Student: The target is cytochrome b-c1 complex subunit 6 from asterids, with this sequence: MSDEEVVDPKETMEVSCKPKCVRQLKDYQACTRRIEGDESGSKHCTGQYFDYWQCIDKCVAPKLFEKLK

The starting antibody Fv is: VH: EVQLVESGGGLVKPGGSLKLSCAASGFTFSNFDMSWVRQTPEKRLELVAHINHDGSSKYYPDTVKGRFTISRDNAKNTLYLQMSSLKSEDTAMYYCTRNHQDQFALLYWGQGTTLTVSS VL: DIVMTQSHKFMSTSVGDRVSITCKASQDIAQFIAWYQQRPGQSPKLLIYSAYIRRTGVPDRFTGSGSGTDFTFTISSVQAEDLAVYYCQQHLKLPVTFGGGTKLEIK

Tutor: All structures and outcomes here are computed predictions, with no experimental test behind them.

Student: The first round is L:F32H. What does that phenylalanine touch?

Tutor: With each chain numbered sequentially, H: and L: marking the antibody's heavy and light chains and target residues unprefixed, L:Phe32 in CDR-L1 rests against Tyr28. Predicted binding is about unchanged with histidine, so the mutation is left out. The variant has no reliable pose, leaving its contacts unknown.

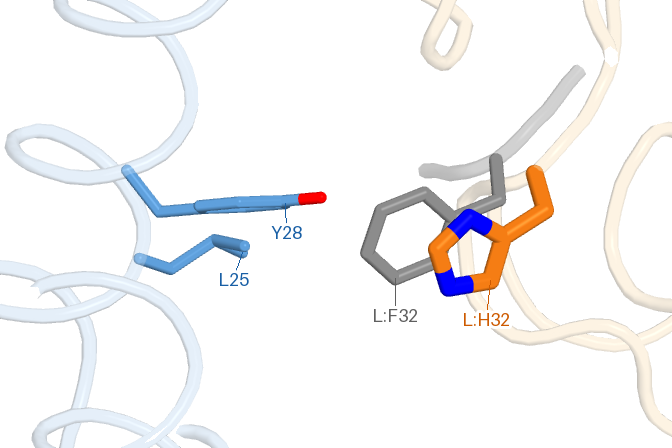
L:F32H near Leu25 and Tyr28, with the old side chain gray, the new one orange and target residues blue. Dashes in these pictures mark polar contacts in a single prediction; only those that persist from model to model count as bonds in the text.

Student: What about H:T28Y in CDR-H1?

Tutor: H:Thr28 makes a backbone-to-backbone hydrogen bond with Glu39 and lies against Ser40. Tyrosine leaves predicted binding essentially unchanged and is not kept. Both contacts persist, probably because a backbone bond asks little of the side chain.

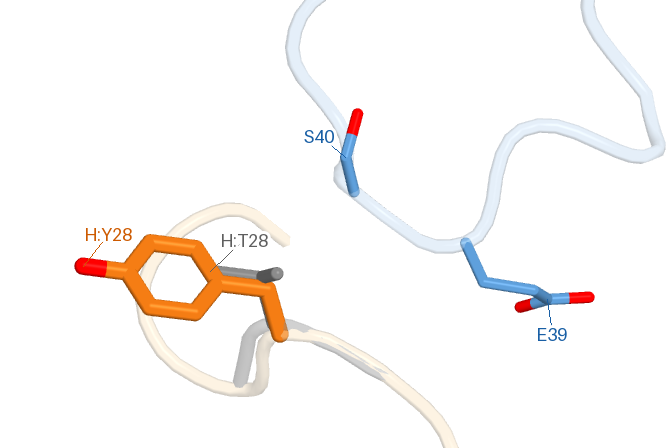
H:T28Y beside Glu39 and Ser40.

Student: L:I53D puts a charge in CDR-L2. What happens?

Tutor: L:Ile53 contacts Gln29 and Arg33. The mutation makes little difference to predicted binding, so isoleucine stays. Aspartate touches only Arg33 and, despite their opposite charges, forms no salt bridge with it.

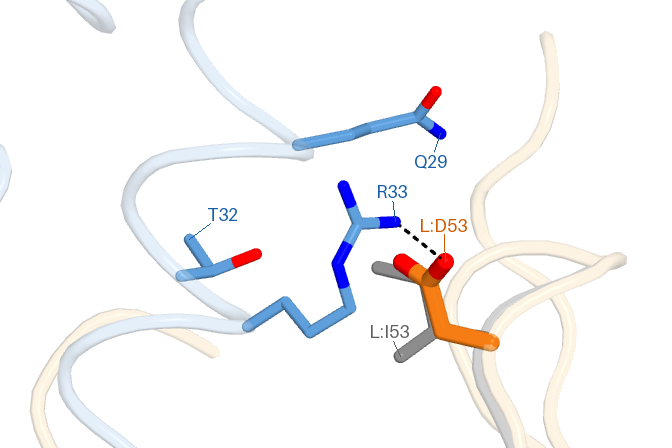
L:I53D with Gln29, Thr32 and Arg33.

Student: And L:Y49K, in the framework?

Tutor: L:Tyr49 lies against Glu36 and hydrogen-bonds to it. Lysine is predicted to destabilize the complex and is dropped. No dependable pose emerges, but a flexible positive side chain seems a poor substitute for the ring and hydroxyl, even beside a glutamate.

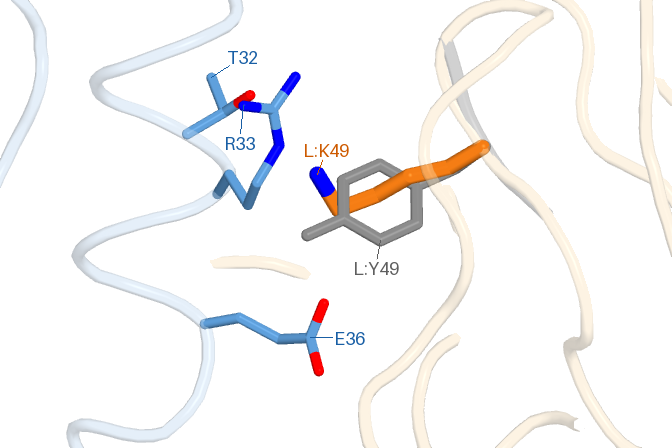
L:Y49K overlaid on the earlier pose, near Thr32, Arg33 and Glu36.

Student: How does H:N99S fare?

Tutor: H:Asn99 in CDR-H3 has no consistent contact with the target. Predicted binding stays roughly level, and the working design is still the starting one. Serine makes no steady contact either, although elsewhere the L:Arg54 backbone gains a hydrogen bond to Arg33.

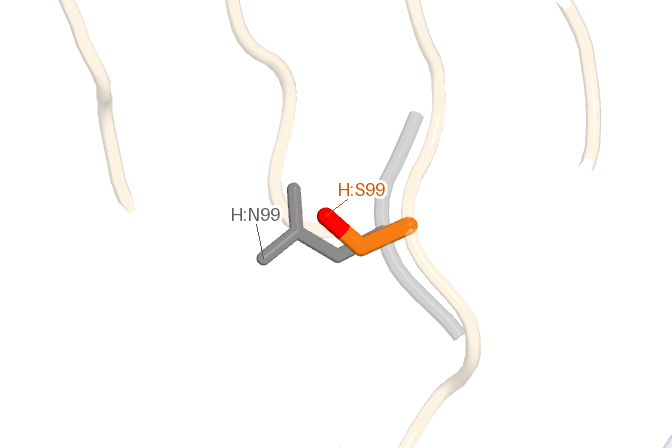
H:N99S, with no target residue close enough to draw.

Student: What does H:D102Y do in the same loop?

Tutor: H:Asp102 nestles against His44 and Cys45, hydrogen-bonding to His44 and the Cys45 backbone, while its own backbone bonds to Tyr28. With tyrosine, predicted binding is about unchanged, so it is not adopted. It gives up the His44 bond, reaches Ile35 and bonds to Thr46, while H:His100 loses its Ile35 contact. The gains and losses may cancel.

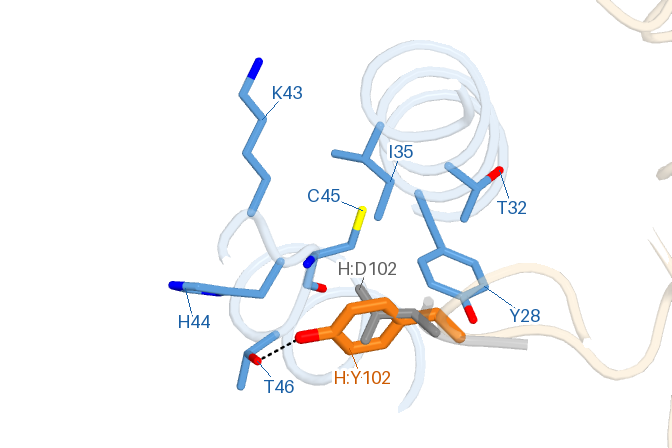
H:D102Y among Tyr28, Ile35, His44, Cys45 and Thr46.

Student: What if H:D102S comes together with L:L92Y?

Tutor: H:Asp102 has the contacts just described, and L:Leu92 in CDR-L3 has no steady ones. The pair is predicted to stabilize the complex, and both enter the working design. H:Ser102 keeps only the backbone bond to Tyr28, and L:Tyr92 grazes Lys18 and Trp53. Elsewhere, H:Gln103 bonds to Thr32 and L:Ala30 meets Lys18. Shedding a charge or extending an aromatic ring could help, but neither mutation can be credited alone.

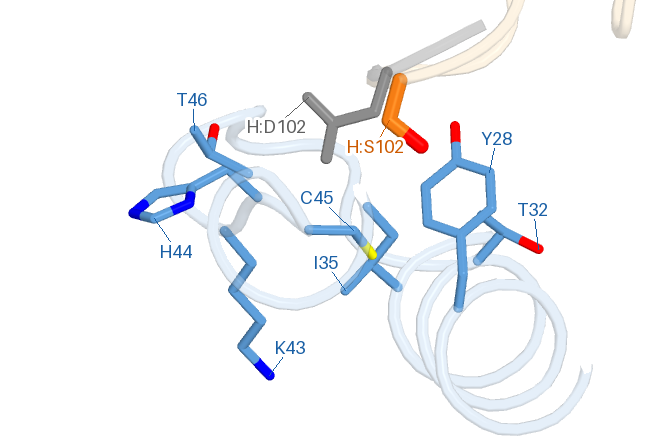
H:D102S with Tyr28, Ile35, His44 and Cys45 among its neighbors.

Student: What comes of H:R98D?

Tutor: H:Arg98 in CDR-H3 forms a salt bridge with Glu39. Reversing its charge reduces predicted binding, so arginine remains. The variant's pose is uncertain, but aspartate presumably replaces attraction to Glu39 with repulsion.

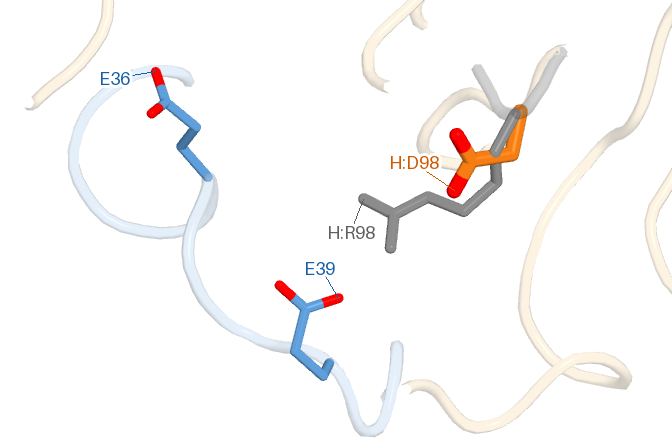
H:R98D superimposed on the earlier pose, with Glu36 and Glu39.

Student: And H:Q103S, also in CDR-H3?

Tutor: H:Gln103 sits against Thr32 and hydrogen-bonds to it. Predicted binding is greatly improved, and serine joins the working design. It only brushes Tyr28, but neighboring H:Ser102 now touches Cys45 and bonds to its backbone, and H:Leu107 contacts Glu36. The smaller side chain may let the loop settle more comfortably.

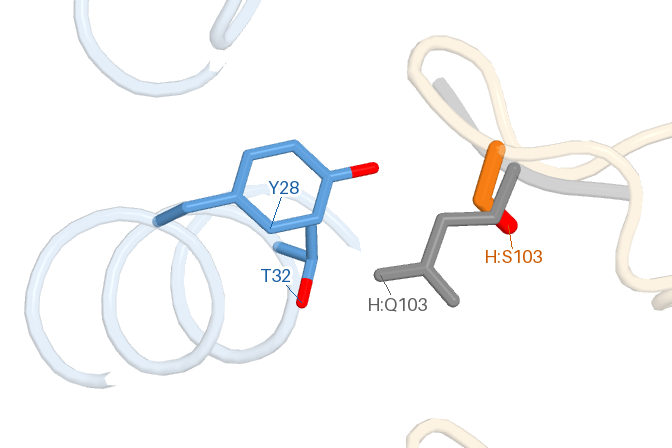
H:Q103S near Tyr28 and Thr32.

Student: How about H:S102T combined with L:Y49H?

Tutor: H:Ser102 holds Tyr28 and Cys45, while L:Tyr49 contacts Glu36 and now bonds to the Thr32 backbone too. Together the mutations are predicted to destabilize the complex strongly, and neither is kept. No trustworthy pose is available. Threonine's branch might strain the loop, or histidine might fall short of tyrosine's partners; their effects cannot be separated.

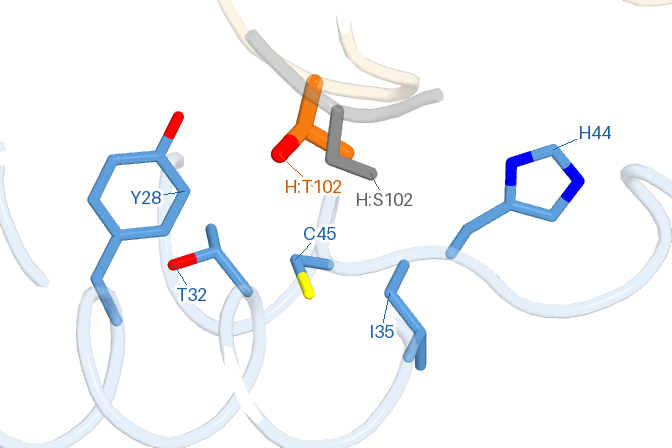
H:S102T with Tyr28, Thr32, Ile35, His44 and Cys45.

Student: Does H:F27Y change anything in CDR-H1?

Tutor: H:Phe27 leans on Glu39. Predicted binding is much the same with tyrosine, and phenylalanine is retained. The ring makes the same contact, and the added hydroxyl finds no partner on the target.

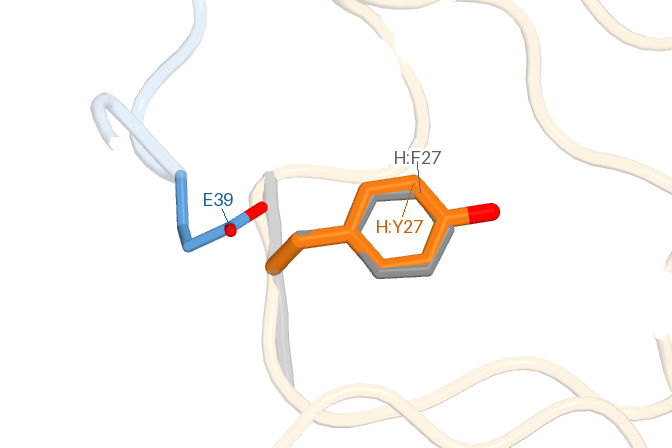
H:F27Y next to Glu39.

Student: What about L:R55L in CDR-L2?

Tutor: L:Arg55 makes only a glancing contact with Glu36. Leucine sharply reduces predicted binding and is discarded. That light contact hardly explains so large a loss, and the variant's pose is unreliable. Arginine may offset nearby negative charge or support the antibody's own loops.

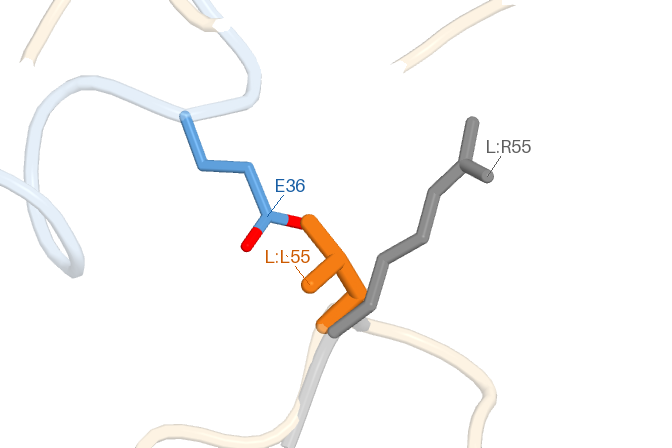
L:R55L placed on the earlier pose, near Glu36.

Student: Back in the framework, what does L:Y49M do?

Tutor: L:Tyr49 still rests on Glu36 and bonds to both it and the Thr32 backbone. Methionine is predicted to destabilize the complex severely, so tyrosine stays. With no clear pose, I can only infer that, as with lysine, a flexible chain cannot replace a rigid ring presenting a hydroxyl.

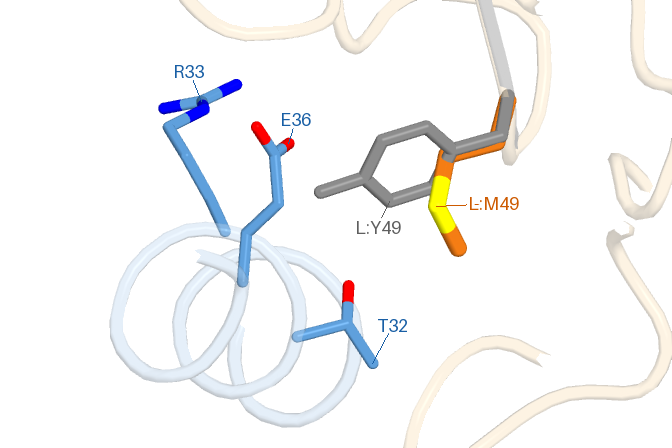
L:Y49M overlaid on the earlier pose, with Thr32, Arg33 and Glu36.

Student: And H:H100M in CDR-H3?

Tutor: H:His100 contacts Thr32 and Ile35 and hydrogen-bonds to the Thr32 backbone. Methionine improves predicted binding and is carried forward. It lies against Glu36 instead, while H:Leu107 leaves Glu36 and L:Tyr49 loses its Thr32 bond. Farther away, H:Thr28 bonds to the Ser40 backbone, the L:Asp28 backbone bonds to Lys18, and L:Tyr92 settles against Lys18. The benefit may come from a small reseating of the whole interface.

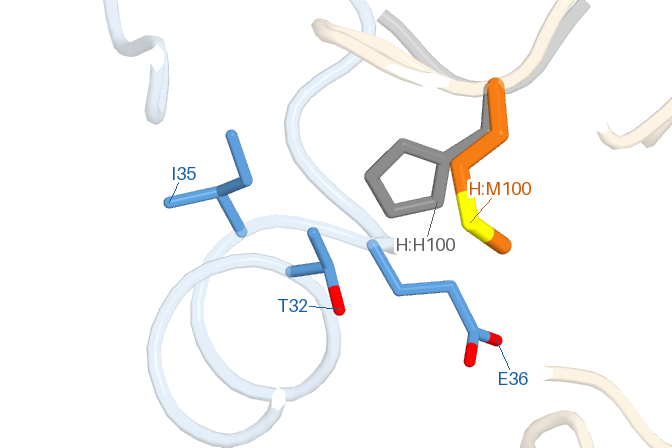
H:H100M with Thr32, Ile35 and Glu36.

Student: What happens with L:Y92R?

Tutor: L:Tyr92 now lies against Lys18 and Trp53 and hydrogen-bonds to Lys18. Predicted binding is reduced, and the mutation is rejected. Arginine keeps only the Trp53 contact, and the L:Asp28 backbone bond to Lys18 also disappears. A positive charge probably sits poorly beside that lysine.

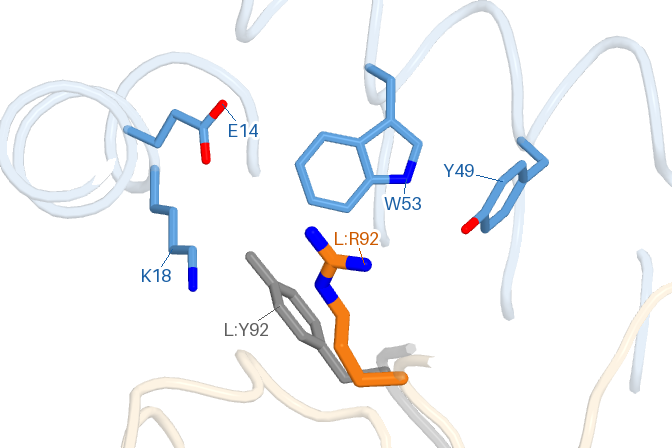
L:Y92R among the target's Glu14, Lys18, Tyr49 and Trp53.

Student: Which design is best overall?

Tutor: The one carrying H:H100M, H:D102S, H:Q103S and L:L92Y. Its predicted binding is greatly improved over the start, and its interface is modelled with confidence. Its sequence is: VH: EVQLVESGGGLVKPGGSLKLSCAASGFTFSNFDMSWVRQTPEKRLELVAHINHDGSSKYYPDTVKGRFTISRDNAKNTLYLQMSSLKSEDTAMYYCTRNMQSSFALLYWGQGTTLTVSS VL: DIVMTQSHKFMSTSVGDRVSITCKASQDIAQFIAWYQQRPGQSPKLLIYSAYIRRTGVPDRFTGSGSGTDFTFTISSVQAEDLAVYYCQQHYKLPVTFGGGTKLEIK

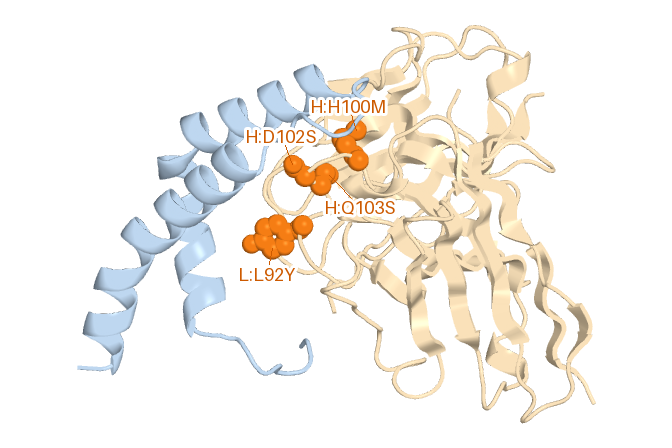
The final complex, with the target pale blue, the binder pale orange and side chains that differ from the start as orange spheres.

Student: So what does this target want from a binder?

Tutor: The predictions favor complementing its exposed charges. Around the Glu39 loop, keep positive H:Arg98, with H:Tyr108 as a hydrogen-bond partner and the rings of H:Phe27 and H:Phe32 alongside. At Glu36, they favor the ring and hydroxyl of L:Tyr49, hydrogen bonds from L:Thr56, flexible H:Met100, and L:Arg55 nearby. Lys18 suits acidic L:Asp28 and neutral, aromatic L:Tyr92, which also reaches Trp53.

Near Tyr28 and Cys45, they favor a small side chain at H:103, with H:Ser102 supplying hydrogen bonds, though serine's own advantage there is never isolated. They disfavor an acid at H:98, a positive charge at L:92, leucine at L:55 and flexible replacements for L:Tyr49. Extra contacts alone, as with H:D102Y, need not improve predicted binding.